User: The target is an esterase/lipase family protein from Heyndrickxia ginsengihumi.

Target sequence: MFLEEGVTIKVILIHGFNKTSKDMWTLENNLKQFGYECFSPDFELTYKEIEHSTAVLEEILEEMDTFHLKTDEKVHLIGHSTGGLVIRKLIANSKYVHKIGRLF

Starting design, an 89-residue minibinder: GPSITVEVDDDGVYSVYVDDELFITASAVPVDDDDDGIDVIAQVDVADDDGSEDFSAFTPPGEDPDEVIRDILLALAAFLREIRERRRQ

The two are predicted to dock like this:
Amino acid sequence: MFLEEGVTIKVILIHGFNKTSKDMWTLENNLKQFGYECFSPDFELTYKEIEHSTAVLEEILEEMDTFHLKTDEKVHLIGHSTGGLVIRKLIANSKYVHKIGRLF
Amino acid sequence: GPSITVEVDDDGVYSVYVDDELFITASAVPVDDDDDGIDVIAQVDVADDDGSEDFSAFTPPGEDPDEVIRDILLALAAFLREIRERRRQ
């Protein structure tokens, strides 16, 4: 799986409520030691509804697929606490999944 | 030195041991009946509090997630072990 030249598994880390991407730093560094490419965006989880952060995550995924991902390349998502709710809400919305699925 | 091991049972439940003591349990469950994605919920028993750390991971459809899940759990165990050791001074 990790033997393909030029392809590194990508992981997005979603921090929790009242936290920032810096709170994911140690986990990110540990994953990088396994050879993963990690992205830890800042989300406005303290002052905005979960739906706002879900929309931001969707935009990140669309941009990655358009400009950075190869065909059929996959992205893993890891969420801490409330960040996990952001992921689950994104996945549960079939309209957005169908639009992202066209990126196959 | 400390050892970290990961075992998975037939039901998709992962157990992570640090020096043979159970440290993390996680379940890999389908997100939906028709969805290939897997939601990993890890609970950790940290010495100074009863709190469970709640982590979720989603593996995209069409792949065997086991290797990635194991790497995530190893990375998480190392991270949380460092926090636990700082508290045990």

How does this design sit on the target?

Model: Every structure and outcome here is computed, with no affinity measured. The binder's fifth strand runs alongside a target strand, with backbone hydrogen bonds from binder Asp54, Ser56 and Phe58 to target Ser81, Gly79 and Leu77, respectively. The binder's first helix lies against target Thr26, Leu27, Asn30, Leu31, Phe34 and Tyr36, while binder Asp39 forms a salt bridge with target Arg88.

User: Tell me whether E53D with F79H affects how the binder binds the target.

Model: It seems to: predicted binding improves. On the fifth strand, the shorter Asp53 keeps the glutamate's hydrogen bond to target His80. On the helix, Phe79 rests against target Thr26, whereas the smaller, more polar His79 also reaches Leu27. Either swap could be responsible, and both enter the running best.

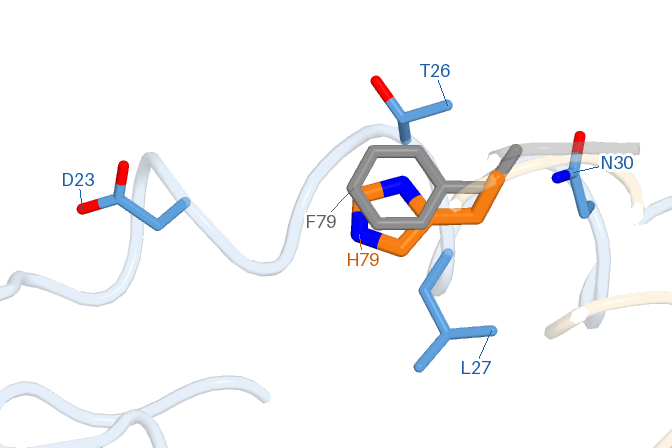
F79H is shown near target Asp23, Thr26, Leu27 and Asn30, with the old side chain gray, the new one orange and target residues blue. In every panel, a dashed line is a polar contact in that particular model; only those that persist from model to model count as bonds in the text.

User: Is the D71E variant a gain, a loss or neutral for binding?

Model: Neutral, by prediction. In this helix position, both aspartate and the longer glutamate lie against target Phe34 and Tyr36 and hydrogen-bond to Tyr36, so either acid seems able to do the job. Binder Pro61 loses contact with target Phe104, at no evident cost. The running best keeps Asp71.

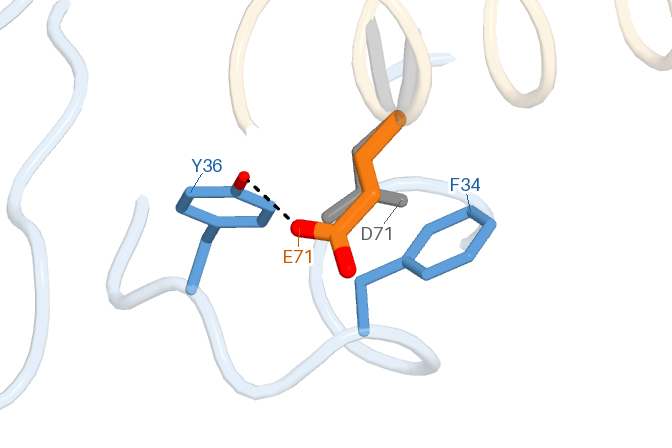
D71E is shown with target Phe34 and Tyr36.

User: Would you tag A57M as better, worse or a tie?

Model: A predicted tie. Binder Ala57, on the fifth strand, already meets target Ile78, and the longer methionine finds no additional partner. Elsewhere, binder Leu76 picks up target Leu27 while binder Pro61 leaves target Phe104. The swap is not kept.

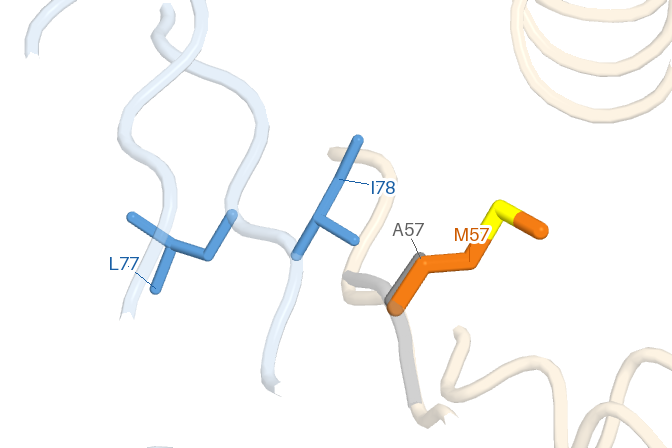
A57M is shown with target Leu77 and Ile78.

User: If the F58L variant were made, would it lose grip on the target?

Model: Yes, its grip is expected to loosen, so Phe58 stays. Leucine preserves the strand's backbone bond to target Leu77 and the contacts with Leu77 and Ile91, and even adds Ile87. However, the binder loses Asp39's salt bridge to target Arg88, Pro61's contact with target Phe104 and Val68's with target Tyr36. A broad aromatic ring may seat the binder in this hydrophobic patch better than a branched chain does.

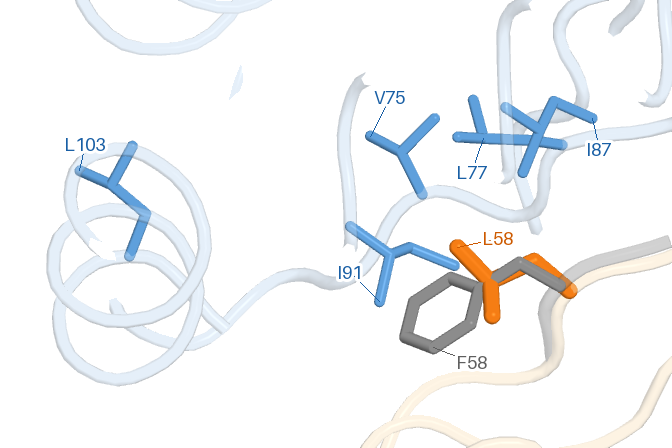
F58L is shown among target Val75, Leu77, Ile87, Ile91 and Leu103.

User: Would V68A with A78T help or hurt the interaction?

Model: Hurt, according to the prediction. Both sit in the binder's helix. Val68 nestles against target Tyr36 and His76, which alanine only grazes. Thr78 makes fuller contact with target Asn30 than Ala78 does, and binder Pro61 again leaves target Phe104. Lost hydrophobic bulk at 68 is a plausible cause, though the pair cannot be separated. Neither is kept.

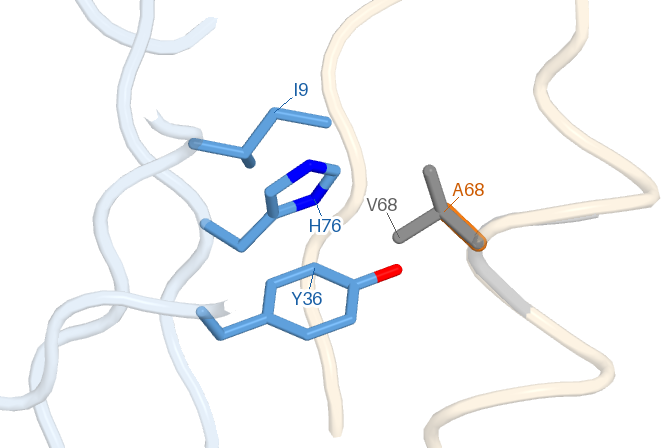
V68A is shown with target Ile9, Tyr36 and His76.

User: Should I prioritize F55W when choosing which binders to make?

Model: Yes, predicted binding rises. On the fifth strand, Phe55 contacts target Leu27 and His80. Tryptophan keeps these and extends to Met24 and Ile78. Its larger fused ring probably fills more of the hydrophobic space between the target's helix and strand. As the only swap here, it earns the credit and joins the running best.

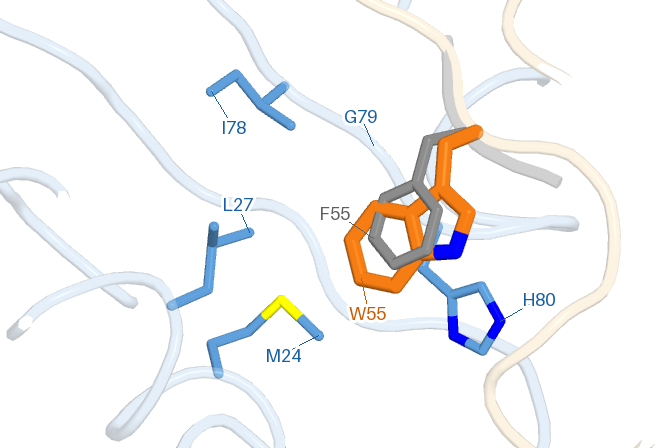
F55W is shown among target Met24, Leu27, Ile78, Gly79 and His80.

User: Does V31I with A57V affect how the binder binds?

Model: It doesn't appear to in the model. In a binder loop, Ile31 settles against target Ile91, which valine only brushes. On the strand, Val57 firms up what is now a faint alanine contact with target Ile78. These closer contacts bring no clear benefit, and the running best is unchanged.

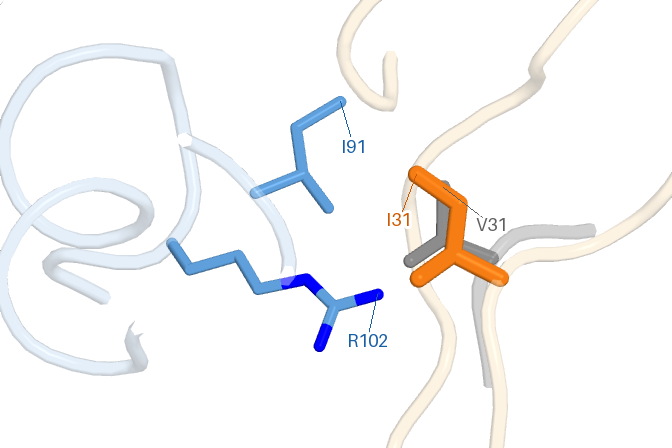
V31I is shown with target Ile91 and Arg102.

User: How would you label W55Y with P60A: gain, loss or neutral?

Model: A predicted loss. Tyr55 holds on to target His80 but gives up the tryptophan's contacts with Met24, Leu27 and Ile78. In the loop after the strand, Pro60 lies along target Lys74, Val75 and His76, while alanine rests only on Lys74 and adds a backbone hydrogen bond to His76. Binder Asp36 also gains target Arg102. The smaller ring at 55 fits the earlier preference for tryptophan, but losing the rigid proline may matter too. Both swaps are dropped.

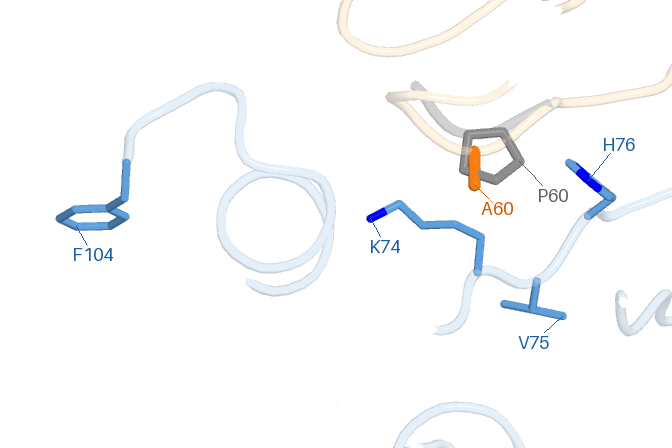
P60A is shown with target Lys74, Val75, His76 and Phe104.

User: Is L74I better, worse or a tie?

Model: The computed result is a tie. Leucine and isoleucine both lean from the binder's helix onto target Phe34. They are equally large and similarly hydrophobic, and this contact seems indifferent to where the chain branches. Leu74 stays.

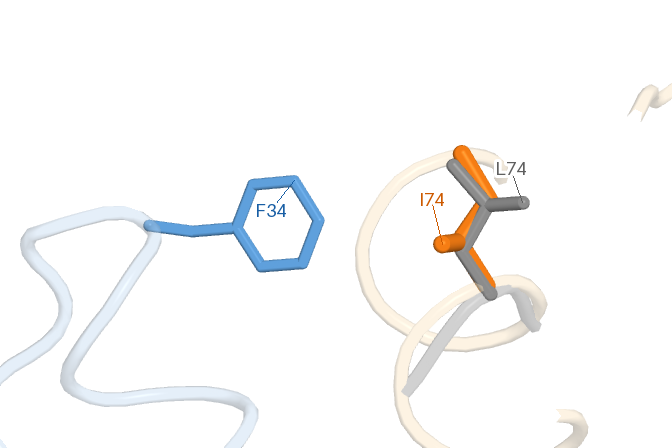
L74I is shown with target Phe34.

User: Would the T59V variant lose its hold on the target?

Model: No, its hold is predicted to tighten. Threonine and valine both sit on the fifth strand against target His76, and binder Val68 actually loses touch with that histidine, so the contacts don't explain the gain. Valine replaces a hydroxyl with a methyl while keeping the branched shape that suits strands, which may favor burial here. Val59 is carried forward.

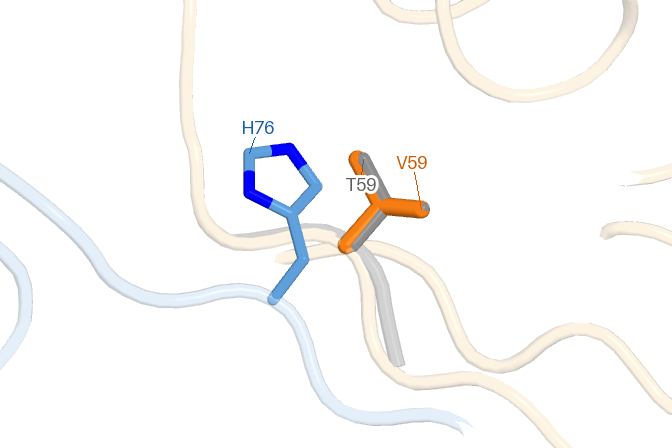
T59V is shown with target His76.

User: On this updated running best, would D71E help or hurt?

Model: Neither, really, as modelled. Glutamate again reproduces the aspartate's contacts with target Phe34 and Tyr36, hydrogen bond included. Binder Glu82 gains contact with target Thr26, without shifting the outcome. Asp71 remains for this round.

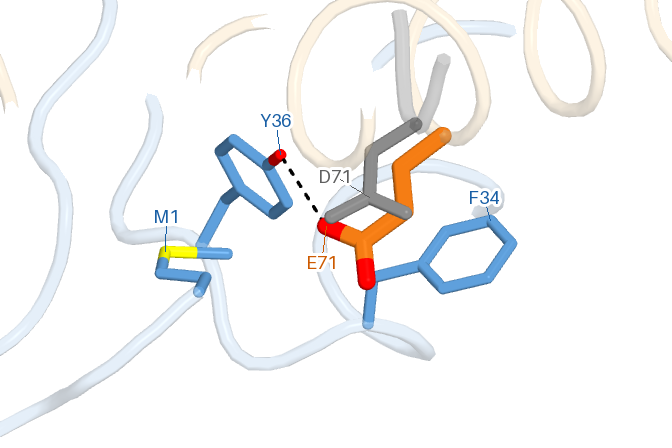
D71E is shown with target Met1, Phe34 and Tyr36.

User: Should I prioritize the combination of D39L, Q43D, F58Y and D71E?

Model: Yes, binding is expected to rise. On the binder's fourth strand, Asp39 by now has no stable partner, whereas Leu39 lies against target Arg88, and binder Ile41 joins it. Arginine's long stem can offer a surface to such nonpolar groups. Position 43 makes no lasting target contact with either residue. Tyr58 keeps the phenylalanine's backbone bond to target Leu77 and its contacts with Leu77 and Ile91, and adds Ile100. Glu71 preserves the aspartate's contacts with target Phe34 and Tyr36. All four swaps enter the running best, with none individually credited.

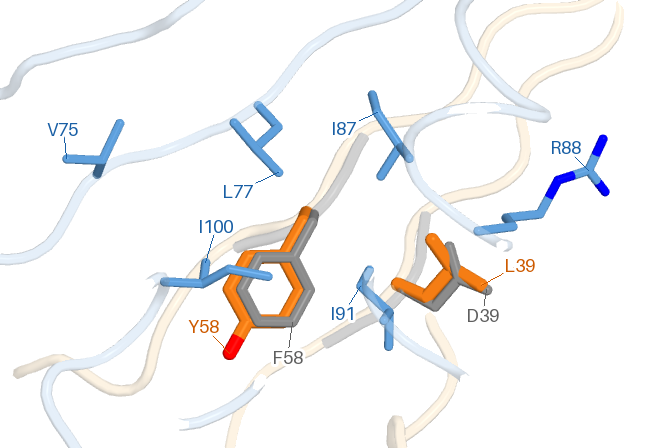
F58Y and D39L are shown among target Val75, Leu77, Ile87, Arg88, Ile91 and Ile100.

User: Tell me whether I41A with Y58F changes binding.

Model: It doesn't appear to, by prediction. Ala41 largely withdraws from target Arg88, where isoleucine makes contact, while binder Ser56 gains a hydrogen bond to that arginine. Phe58 keeps all the tyrosine's contacts, including target Ile100. This suggests that the hydroxyl is dispensable, although the two swaps could offset each other. The running best retains Ile41 and Tyr58.

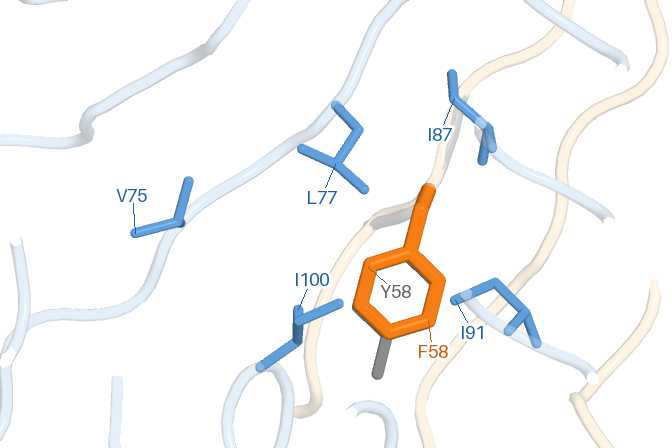
Y58F is shown among target Val75, Leu77, Ile87, Ile91 and Ile100.

User: Is E71F with R86D a gain, a loss or neutral?

Model: A loss in predicted binding. Phe71 contacts target Met1 and Phe34 but abandons Tyr36, and it lacks the glutamate's ability to accept that hydrogen bond. Farther along the helix, Arg86 skims target Thr26, while Asp86 has no stable partner. Binder Leu74 also leaves target Phe34, and binder Ala75 loses its contact and backbone bond with target Asn30. A new backbone bond from binder Pro61 to target Lys74 does not compensate. The helix seems less well seated, though either swap could contribute. Neither is kept.

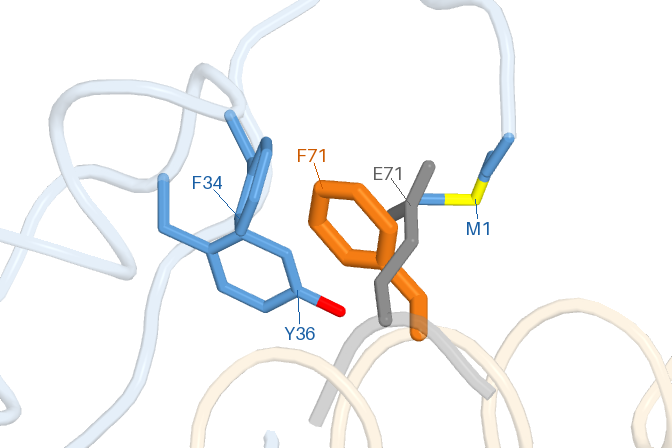
E71F is shown with target Met1, Phe34 and Tyr36.

User: What tag does H79M get: better, worse or tie?

Model: Tie, on the computed evidence. Flexible, nonpolar methionine covers target Thr26 and Leu27 just as histidine does, so this helix position apparently needs neither a ring nor a polar group. His79 stays.

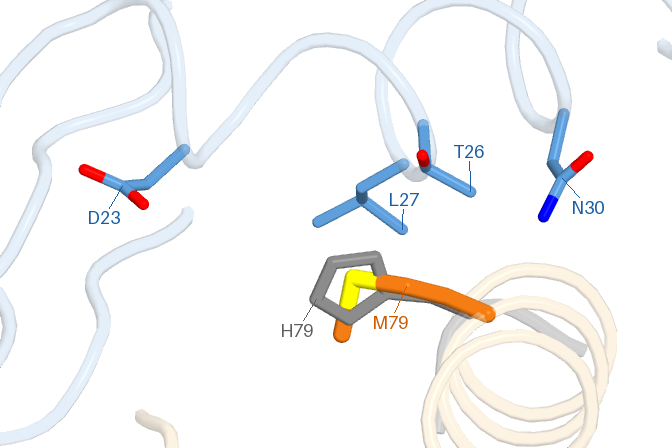
H79M is shown with target Asp23, Thr26, Leu27 and Asn30.

User: If A75K and L76I were made together, would the binder lose grip?

Model: Yes, the modelled grip loosens. Ala75 tucks against target Asn30 and Leu31, with a backbone hydrogen bond to Asn30. Lysine keeps the contacts and reaches Phe34, but the bond disappears. Leu76 only grazes target Leu27, and isoleucine does little more, brushing Leu27 and Ile78. Binder Leu74 also loses target Phe34, and binder His79 loses target Thr26. A long, charged side chain may crowd the meeting helices, although A75K is not tested alone. Both swaps are left out.

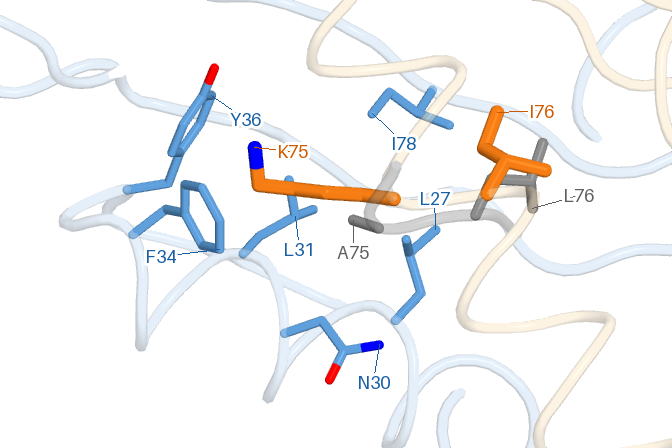
A75K and L76I are shown among target Leu27, Asn30, Leu31, Phe34, Tyr36 and Ile78.

User: Which design comes out best overall?

Model: The one from round twelve, carrying D39L, Q43D, E53D, F55W, F58Y, T59V, D71E and F79H. It is predicted to bind far better than the start, with a confidently modelled interface.

Final design: GPSITVEVDDDGVYSVYVDDELFITASAVPVDDDDDGILVIADVDVADDDGSDDWSAYVPPGEDPDEVIREILLALAAHLREIRERRRQ

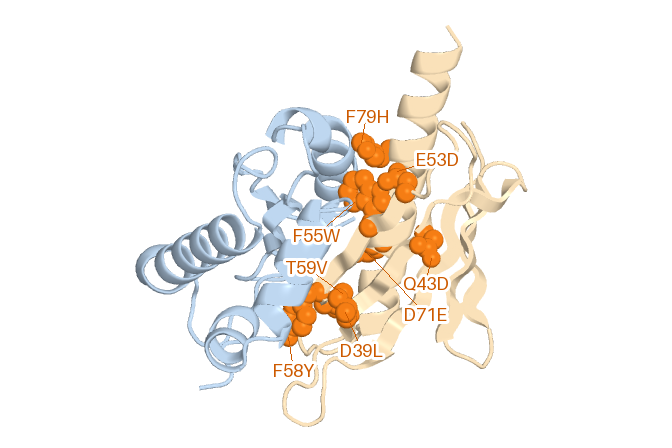
The whole final complex is shown with the target pale blue, the binder pale orange and side chains that differ from the start as orange spheres.

User: What does this target want from a binder?

Model: The predictions favor a strand paired with target Leu77, Gly79 and Ser81 and furnished with hydrophobic side chains. The clearest choices are tryptophan at binder 55, spanning target Met24, Leu27, Ile78 and His80, valine at 59 against target His76, and an aromatic ring at 58 beside target Leu77, Ile91 and Ile100. An acid at binder 53 bonds to target His80. Leucine at 39, against target Arg88, is supported only as part of a combination.

On the binder's helix, they favor either acid at 71 for target Tyr36, leucine or isoleucine at 74 for target Phe34, and a small residue at 75 near target Asn30. Position 79 accepts histidine or methionine, and extra bulk at strand position 57 shows no benefit.

They disfavor leucine at binder 58. With less certainty, because each comes paired with another swap, they also argue against shrinking Trp55 or Val68, removing Pro60, and placing phenylalanine at 71 or lysine at 75.